Swap by swap: a helical minibinder on the DUF6318 family protein from Arthrobacter

The surface this binder covers is mostly strand: threonines and a serine share it with glutamine, leucine, valine, glycine, aspartate and histidine. A loop adds an isoleucine and an arginine at one edge, and a helix brings a lysine close by. The target is a DUF6318 family protein from Arthrobacter, and the binder is a 77-residue minibinder. Every effect on binding described here comes from a computed interface score, not an experiment, and the structures are models too.

Target sequence: MAASALALAACNGGGNPPGTDPTSASASASESASVTPTPTPSAAYKPADAKGKAQNVPVPVLPEAAKTETKEGLEAFADYWFKLLDYAYETGDISGLGAVTSPACELCSNITTSLSTNYEGDRWLAGGKLVTPSITTTFTPESDGSYQVLVQVQQAAISYFAPGGSQFRSPTPPSDTGNVLLVEFKDRGWYLSGLHPIR

Starting binder sequence: GKKIYLLLGAIMMMLEMFEKNPNFNFSFYFNDLDPDEYDFDDDFDEEDFEEFIKSLKKAKTPEEVLEAFRKFKEKKQ

Structure prediction before any mutation:
Amino acid sequence: MAASALALAACNGGGNPPGTDPTSASASASESASVTPTPTPSAAYKPADAKGKAQNVPVPVLPEAAKTETKEGLEAFADYWFKLLDYAYETGDISGLGAVTSPACELCSNITTSLSTNYEGDRWLAGGKLVTPSITTTFTPESDGSYQVLVQVQQAAISYFAPGGSQFRSPTPPSDTGNVLLVEFKDRGWYLSGLHPIR
Amino acid sequence: GKKIYLLLGAIMMMLEMFEKNPNFNFSFYFNDLDPDEYDFDDDFDEEDFEEFIKSLKKAKTPEEVLEAFRKFKEKKQ
Repeated sequence: MAASALALAACNGGGNPPGTDPTSASASASESASVTPTPTPSAAYKPADAKGKAQNVPVPVLPEAAKTETKEGLEAFADYWFKLLDYAYETGDISGLGAVTSPACELCSNITTSLSTNYEGDRWLAGGKLVTPSITTTFTPESDGSYQVLVQVQQAAISYFAPGGSQFRSPTPPSDTGNVLLVEFKDRGWYLSGLHPIR
Repeated sequence: GKKIYLLLGAIMMMLEMFEKNPNFNFSFYFNDLDPDEYDFDDDFDEEDFEEFIKSLKKAKTPEEVLEAFRKFKEKKQ
């Protein structure tokens, strides 16, 4: 069984005792703030290693800035997209990426297919942390309305484990690459439509 | 091909980044360029592109990058 990130939903669970407000819900003497339940302790995040899959990996959240068609929104989305990719490397869960990635992005499909294959059979990855130290855009739409974003992507080395801790594939060395993203704004959000390494 | 146009766009963004941050390392983006990774159509000559890539890899200043870019664009009819 693949480890599930469902423990994150438990972190959001928190019941309040009923407050009683005689005039409106507002004047409860029970600003019973005192009864804000002690948050249920979150299950502790644990990164993957030779002994097992990552546990309780936080799910990336779309930043507020990324909800608007602005230069800052585009930059925030590019960052968010790579956080989703980082999450996918760590958990094998590609659903977040899929929600904001066009099928037109051939490299994206290749990456997500490879990740899915690597996670089959209770296998997992360790390492592979992604960071994006540089994100640059002119915020000038192309003739088709999409935007280009230049992103420096650094990825830590990746190890590949099967049950029992054996490595089913040689490690991938760390990388530091320049990439051009093609990104479009549709209706209510950004979508990645292309990912092109500069090489 | 389309990949060449993507590279040209990336170079324009790098030049803008350098204006905002003189410590921006544009040579990082050029070190691994390989002309064999590109497809050529009627828009671009392979020999001109190889010369362009060589010029980018040797460039030490944004002005040298811009000059290489300008020369390559001029050779395109």

In the starting model, the binder's first helix lays Leu6 against the target's Leu182 and His196, Met13 across Thr136, Thr137, Thr138, Gln148 and Leu150, Met14 on Leu150, and Met17 on Thr136. Lys20 sits near the target's Lys71, a like-charge pairing. From the second helix, Phe28 meets Gln152, Asp176 and Thr177, while Tyr29 meets Leu150 and Gly178. In the loop that follows, Leu33 covers Ile198 and Arg199, and Tyr38 rests on Arg199 and hydrogen-bonds to its backbone. Below, "the template" means the best design so far, and each variant is compared with it.

1. L6I/M17Q on the target: probable improvement, so both swaps go into the template. Both positions are on the first helix. Leu6 touches the target's Leu182 and His196; Ile6 keeps His196 and trades Leu182 for Val180. At 17, glutamine stays against Thr136, where methionine was. My inference is that a polar side chain suits the threonine while position 6 stays greasy, but the pair doesn't show which swap matters.

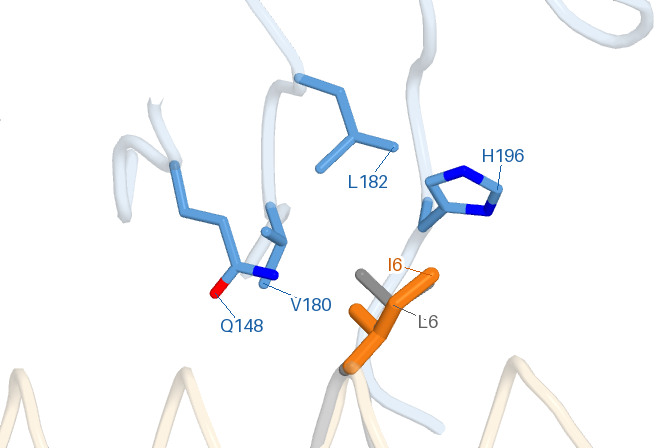
Close-up of L6I, old side chain gray and new one orange, with the target's Gln148, Val180, Leu182 and His196 in blue. Here and below, any dashes link polar atoms that lie close in one sampled model; only those that persist from model to model count as bonds in the text.

2. Introducing I6Y/Y29N is predicted to lower binding to the target by a large margin, so the template stays. Ile6 had been resting on the target's Val180 and His196, and Tyr29, on the second helix, on Leu150 and Gly178. The variant gives no pose reliable enough to read new contacts from. Tyrosine is much bulkier than isoleucine, and asparagine gives up an aromatic ring; either change could plausibly be the problem.

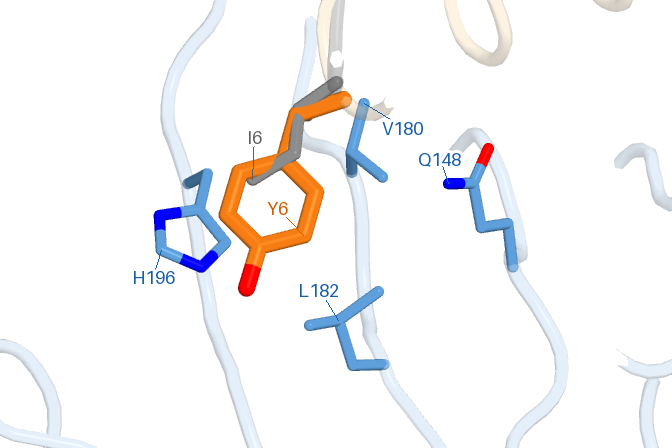
Close-up of I6Y with the target's Gln148, Val180, Leu182 and His196.

3. Y29V/L33Y weakens predicted binding to the target, and the template is kept. Val29 still meets the target's Leu150 but swaps Gly178 for Ile198. In the loop, Tyr33 only grazes Ile198 and Arg199, which Leu33 covered properly. Elsewhere, Leu7 gains Ile198, Met13 gains Thr136 and Phe24 gains Ser134, while Met14 loses Leu150 and Phe28 loses Asp176 and Thr177. Perhaps the smaller, non-aromatic valine and the poorly seated tyrosine cost more than those gains return, though the two can't be separated.

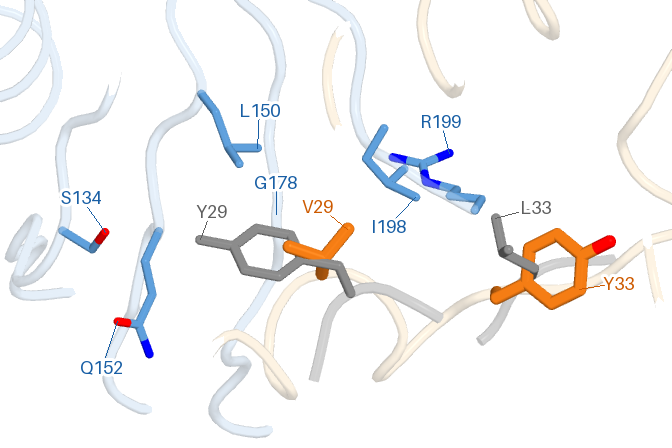
Close-up of Y29V and L33Y with the target's Ser134, Leu150, Gln152, Gly178, Ile198 and Arg199.

4. Taken as a pair, L7I/F24E appears to disfavor binding strongly in the prediction, and the template is unchanged. Neither residue has a firm hold to begin with: Leu7 on the first helix skims the target's Ile198, and Phe24, in the loop between the helices, skims Ser134, Thr136 and Leu150. The variant has no dependable modelled pose. A likely contributor is the charge of glutamate, a poor stand-in for an aromatic ring near Leu150, but L7I was never tried separately.

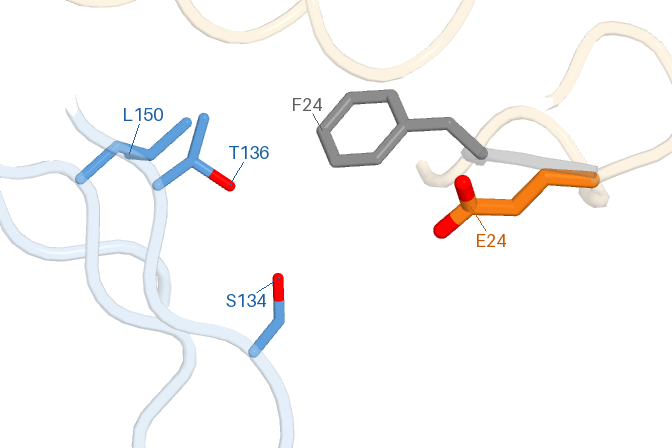
Close-up of F24E with the target's Ser134, Thr136 and Leu150.

5. If this binder is edited by F26H, it is expected to bind the target less strongly, so the swap is dropped. Position 26 is on the second helix and has no steady target contact with either side chain. The one change at the interface is a gain, with Met13 now also meeting the target's Thr136. The contacts therefore don't explain the drop. What the result does show is that a residue away from the target can still matter to the prediction.

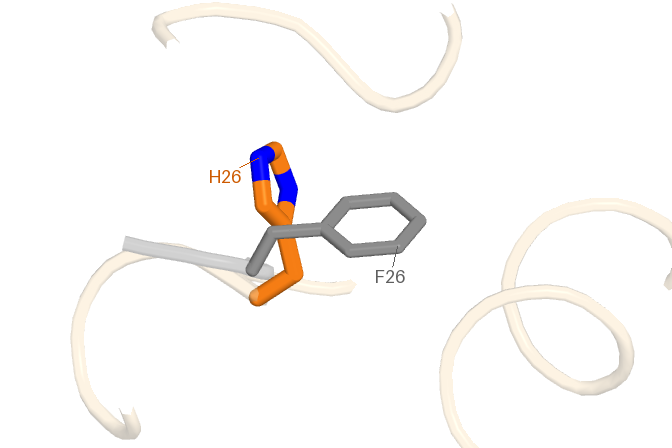
Close-up of F26H, where no target residue is close enough to be drawn.

6. The entry for E16M/Y29F lists its predicted effect on binding as unfavorable, and the template stands. On the first helix, Glu16 touches the target's Thr138; Met16 keeps that and adds Thr136. Phe29 holds on to Gly178 but exchanges Leu150 for Gln152. Met13 also gains Thr136, and Gln17 now hydrogen-bonds to Thr136 instead of packing against it. So more contact doesn't mean a better prediction here. One possible reason is lost polarity, since methionine lacks glutamate's charge and phenylalanine lacks tyrosine's hydroxyl.

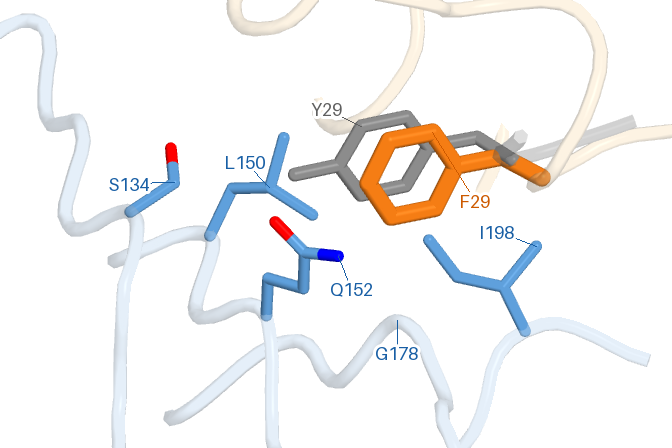
Close-up of Y29F with the target's Ser134, Leu150, Gln152, Gly178 and Ile198.

7. M13I on the target: probable improvement, and isoleucine joins the template. This position faces the middle of the strand surface. In the template, Met13 meets the target's Thr138, Gln148, Val149 and Leu150; Ile13 keeps three of those and takes Thr136 in place of Val149. As a single swap, it earns the credit itself. I'd guess that a more compact side chain, branched close to the backbone, fits these threonines and Leu150 better than long, flexible methionine.

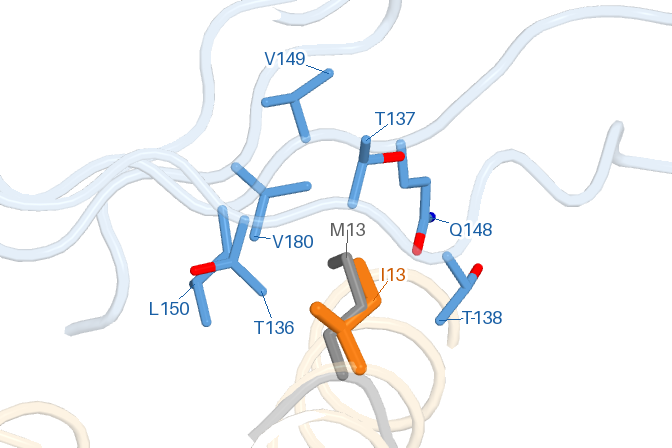
Close-up of M13I with the target's Thr136, Thr137, Thr138, Gln148, Val149, Leu150 and Val180.

8. Introducing G9N/E37D is predicted to lower binding to the target, so neither swap is kept. Gly9, on the first helix, only brushes the target's Gln148, whereas Asn9 makes a proper contact with it. Loop residue Glu37 sits against Arg199, and the shorter Asp37 just skims it. The weaker hold on Arg199 may be the cost, or it may be the extra bulk where there was a glycine; the pair leaves that open.

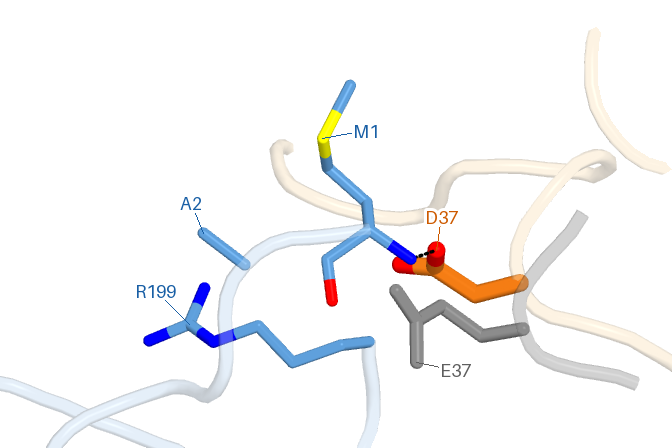
Close-up of E37D with the target's Met1, Ala2 and Arg199.

9. D36E leaves predicted binding to the target about unchanged, and the template keeps its aspartate. Residue 36 is in the loop after the second helix and has no steady contact with the target before or after the swap. That fits the result: the negative charge is retained, the side chain is only slightly longer, and no interface contact is disturbed.

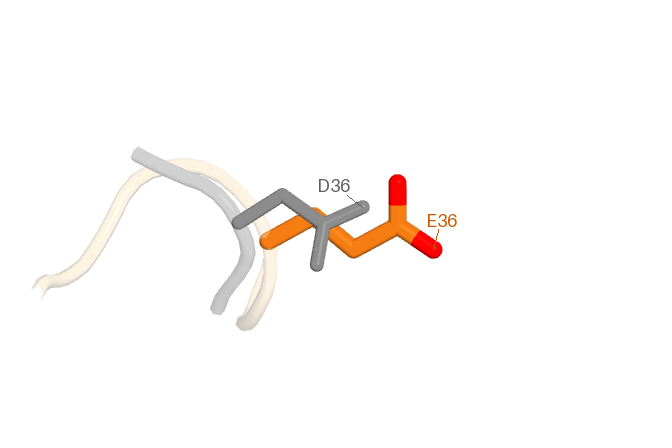
Close-up of D36E, where no target residue is close enough to be drawn.

10. Taken on its own, Q17T appears to be about binding-neutral in the prediction, so Gln17 stays in the template. Thr17 rests on the target's Thr136 just as glutamine does. Around it, Tyr29 picks up Ile198, and Lys20 is no longer listed close to the target's Lys71, yet neither shift moves the outcome noticeably. The simplest inference is that both side chains are polar and uncharged, and either is acceptable beside a threonine.

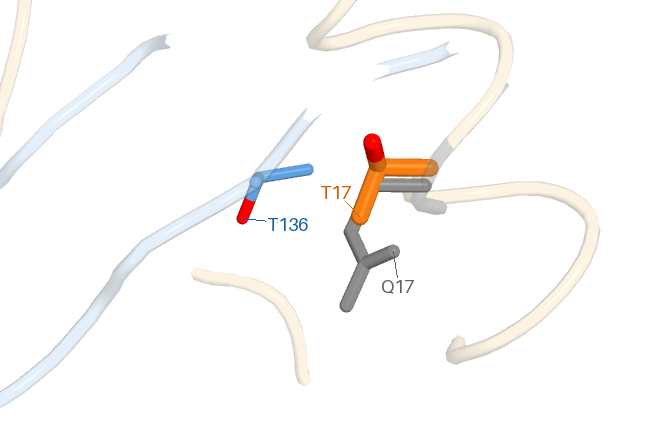
Close-up of Q17T with the target's Thr136.

11. If this binder is edited by E37N, it is expected to bind the target about as strongly, and the template keeps Glu37. Asparagine still packs against the target's Arg199, and its side chain adds a hydrogen bond to that residue's backbone. What goes is the negative charge opposite the arginine. The new hydrogen bond may roughly pay for the lost charge attraction.

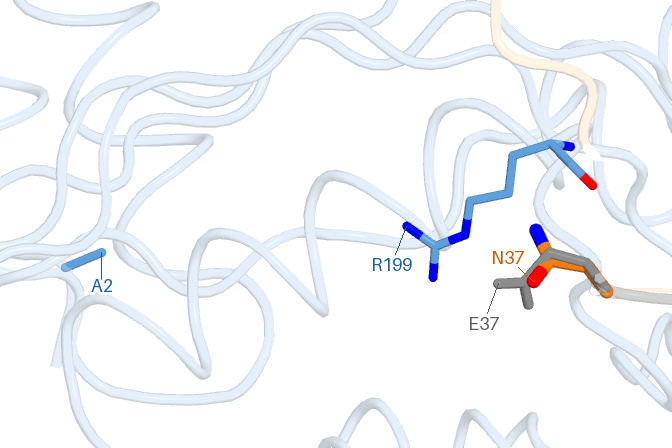
Close-up of E37N with the target's Ala2 and Arg199.

12. The entry for I13L/F24L lists its predicted effect on binding as strongly unfavorable, and the template stays put. Leu13 keeps the target's Thr138 and Leu150 and gains Thr137, but loses Thr136 and Gln148. Leu24 has no steady contact, where Phe24 at least skimmed Ser134, Thr136 and Leu150. Glu16 also loses Thr138. Leucine branches farther from the backbone than isoleucine and is smaller than phenylalanine, so a poorer fit at either site is plausible.

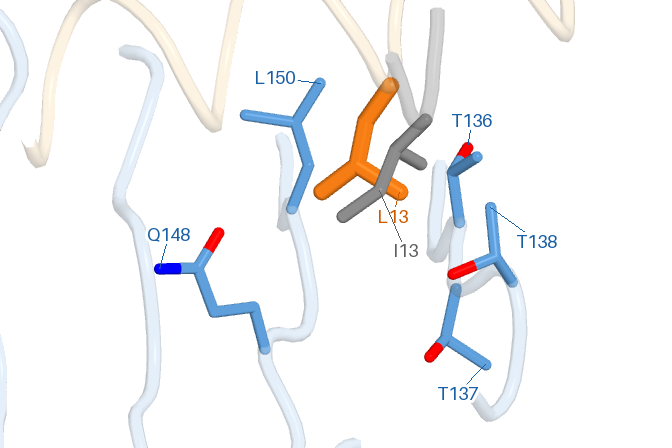
Close-up of I13L with the target's Thr136, Thr137, Thr138, Gln148 and Leu150.

13. M14L/Q17L on the target: probable impairment, and a large one, so the template is retained. On paper little moves: Leu14 still covers the target's Leu150, Leu17 still touches Thr136, and the only listed loss is Glu37's contact with Arg199. The contacts alone don't account for a drop this size. Replacing polar glutamine with greasy leucine beside a threonine may contribute, but M14L came along with it.

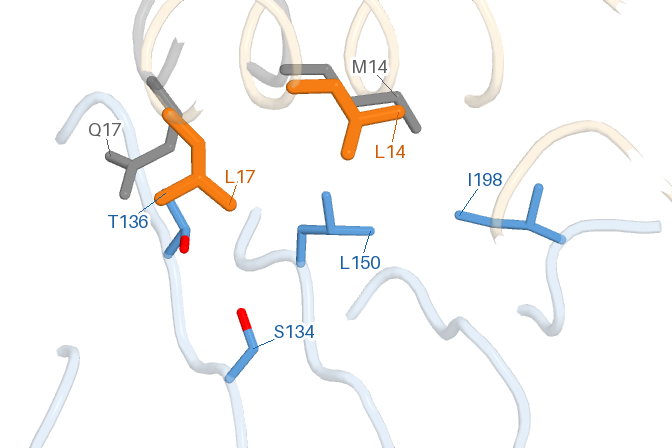
Close-up of M14L and Q17L with the target's Ser134, Thr136, Leu150 and Ile198.

14. Introducing I6E/E16S is predicted to lower binding to the target a great deal, and the template is kept. Glu6 retains the target's His196 but gives up Val180. Ser16 merely skims Thr138, which Glu16 held properly, and Ile13 loses Thr138 as well. A charged side chain next to a valine is an unfavorable match, which probably hurts, while the short serine may add to the loss. The split between them is unknown.

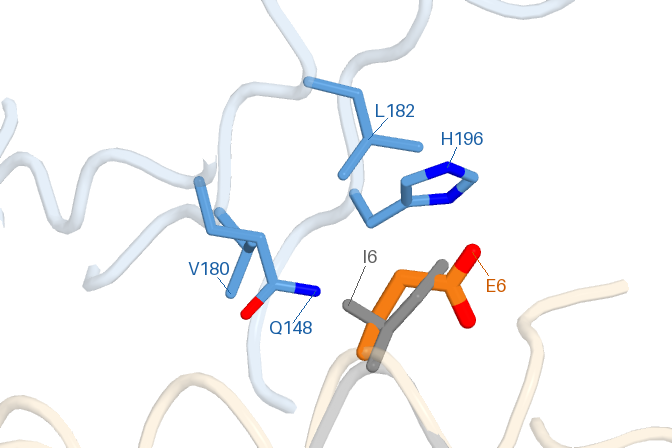
Close-up of I6E with the target's Gln148, Val180, Leu182 and His196.

15. L33Q/D34I strongly weakens predicted binding to the target, so the template doesn't change. These neighbors sit in the loop after the second helix. Leu33 covers the target's Ile198 and Arg199, and Asp34 lightly touches Arg199. The variant yields no trustworthy pose, so there are no new contacts to compare. Still, the pair puts a polar side chain where a greasy one met Ile198, and removes a negative charge near an arginine, and both look like poor trades.

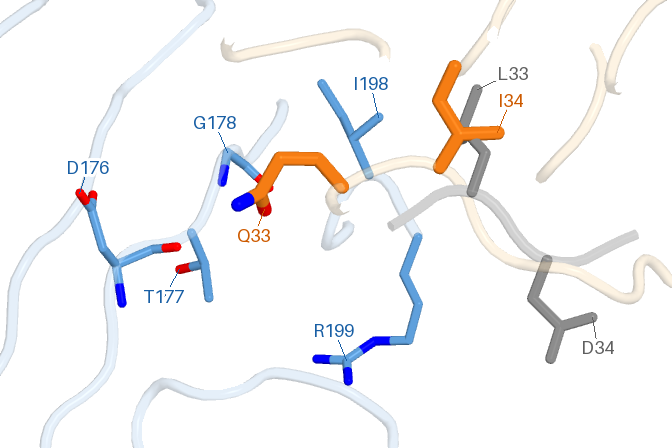
Close-up of L33Q and D34I, the variant laid onto the earlier design's pose, with the target's Asp176, Thr177, Gly178, Ile198 and Arg199.

16. Taken together, Y29H/E37K appears to disfavor binding heavily in the prediction, and the template survives. His29 only grazes the target's Asp176 and Ile198, having lost the Leu150 and Gly178 contacts of Tyr29. Lys37 places a positive charge near the positive Arg199, and Phe28 loses Asp176. Charge repulsion at 37 is a reasonable suspect, with the smaller ring at 29 as another.

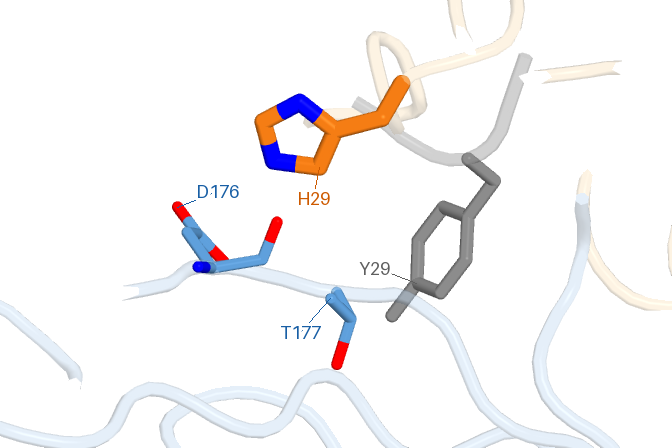
Close-up of Y29H, the old binder laid onto the new pose, with the target's Asp176 and Thr177.

17. If this binder is edited by F24L/D34W, it is expected to bind the target much less strongly, so both swaps are left out. Phe24 skims the target's Ser134, Thr136 and Leu150, and Asp34 skims Arg199. No credible pose comes out for the variant. The pair trades an aromatic ring for a smaller side chain at 24, and a small acid for a very large neutral ring at 34. Either could be responsible.

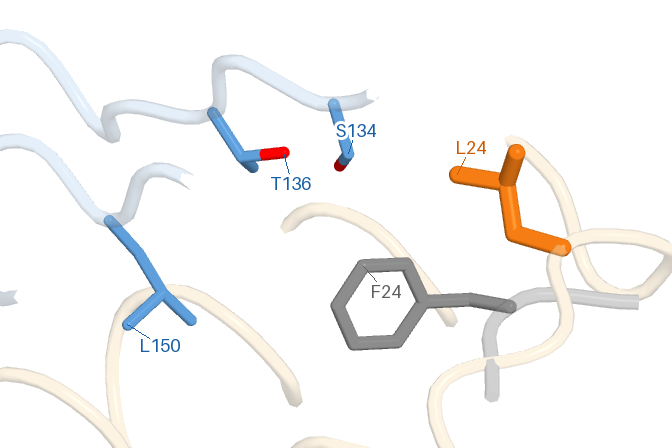
Close-up of F24L with the target's Ser134, Thr136 and Leu150.

18. The entry for E16D/D45S lists its predicted effect on binding as favorable, and both swaps enter the template. Asp16 holds the target's Thr138 just as glutamate did, though Ile13 lets go of that same threonine. Residue 45 lies in a loop without steady target contact, as aspartate or as serine. Perhaps the shorter acid keeps its charge while sitting more comfortably, but the contacts don't really explain the gain, and D45S may share in it.

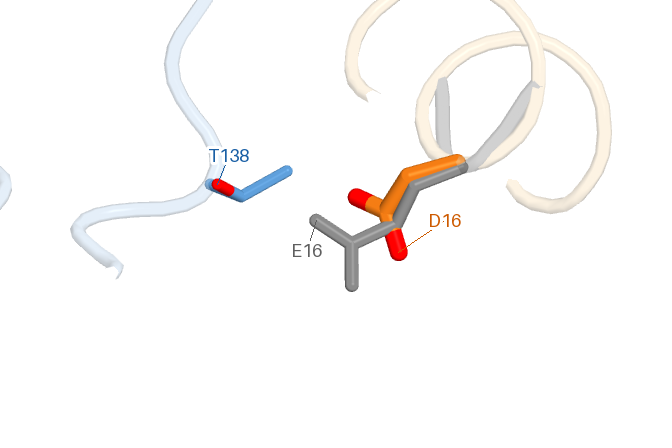
Close-up of E16D with the target's Thr138.

That last variant is the overall best. It carries L6I, M13I, E16D, M17Q and D45S, and is predicted to bind far better than the starting design.

Final binder sequence: GKKIYILLGAIMIMLDQFEKNPNFNFSFYFNDLDPDEYDFDDDFSEEDFEEFIKSLKKAKTPEEVLEAFRKFKEKKQ

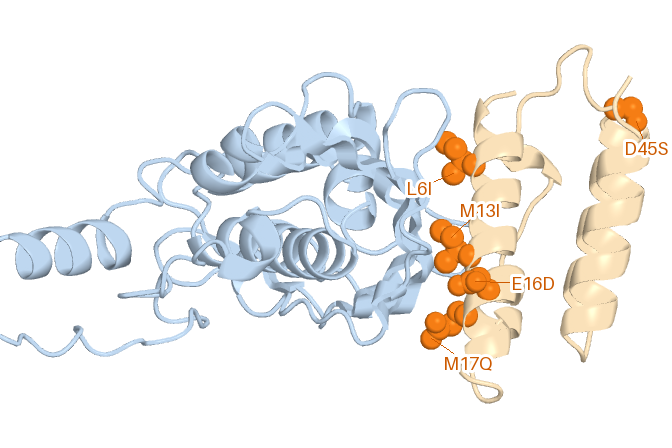
The whole final complex, target pale blue and binder pale orange, with the side chains that differ from the start as orange spheres.

So what does this target want from a binder? Along the first helix, the predictions favor a compact greasy residue at 6, facing Val180 and His196; the variants with tyrosine or glutamate there fall sharply, though always with a partner swap. Position 13 favors isoleucine over methionine for the strand around Thr136, Gln148 and Leu150, the clearest lesson here because that swap was made alone. Position 17, against Thr136, accepts glutamine or threonine, while leucine is suspect. At 16, next to Thr138, a short acid looks best, with methionine and serine both appearing in weaker variants. Met14 on Leu150 is best left alone until it is tested separately.

On the second helix, keep Tyr29 for Leu150 and Gly178: asparagine, valine, phenylalanine and histidine all come with losses, but never as single swaps. Phe28, on Gln152, Asp176 and Thr177, was never varied. Phe24 and Phe26 deserve caution despite weak or absent target contact, with only the evidence at 26 coming from a single swap.

Around Ile198 and Arg199, the predictions favor a greasy leucine at 33 and either glutamate or asparagine at 37. Avoid adding positive charge there, and treat changes to Asp34 warily. Tyr38 also rests on Arg199 and was not tested. Lys20, near the target's Lys71, is an open question: a neutral or acidic side chain might suit that spot better, but nothing here tries it.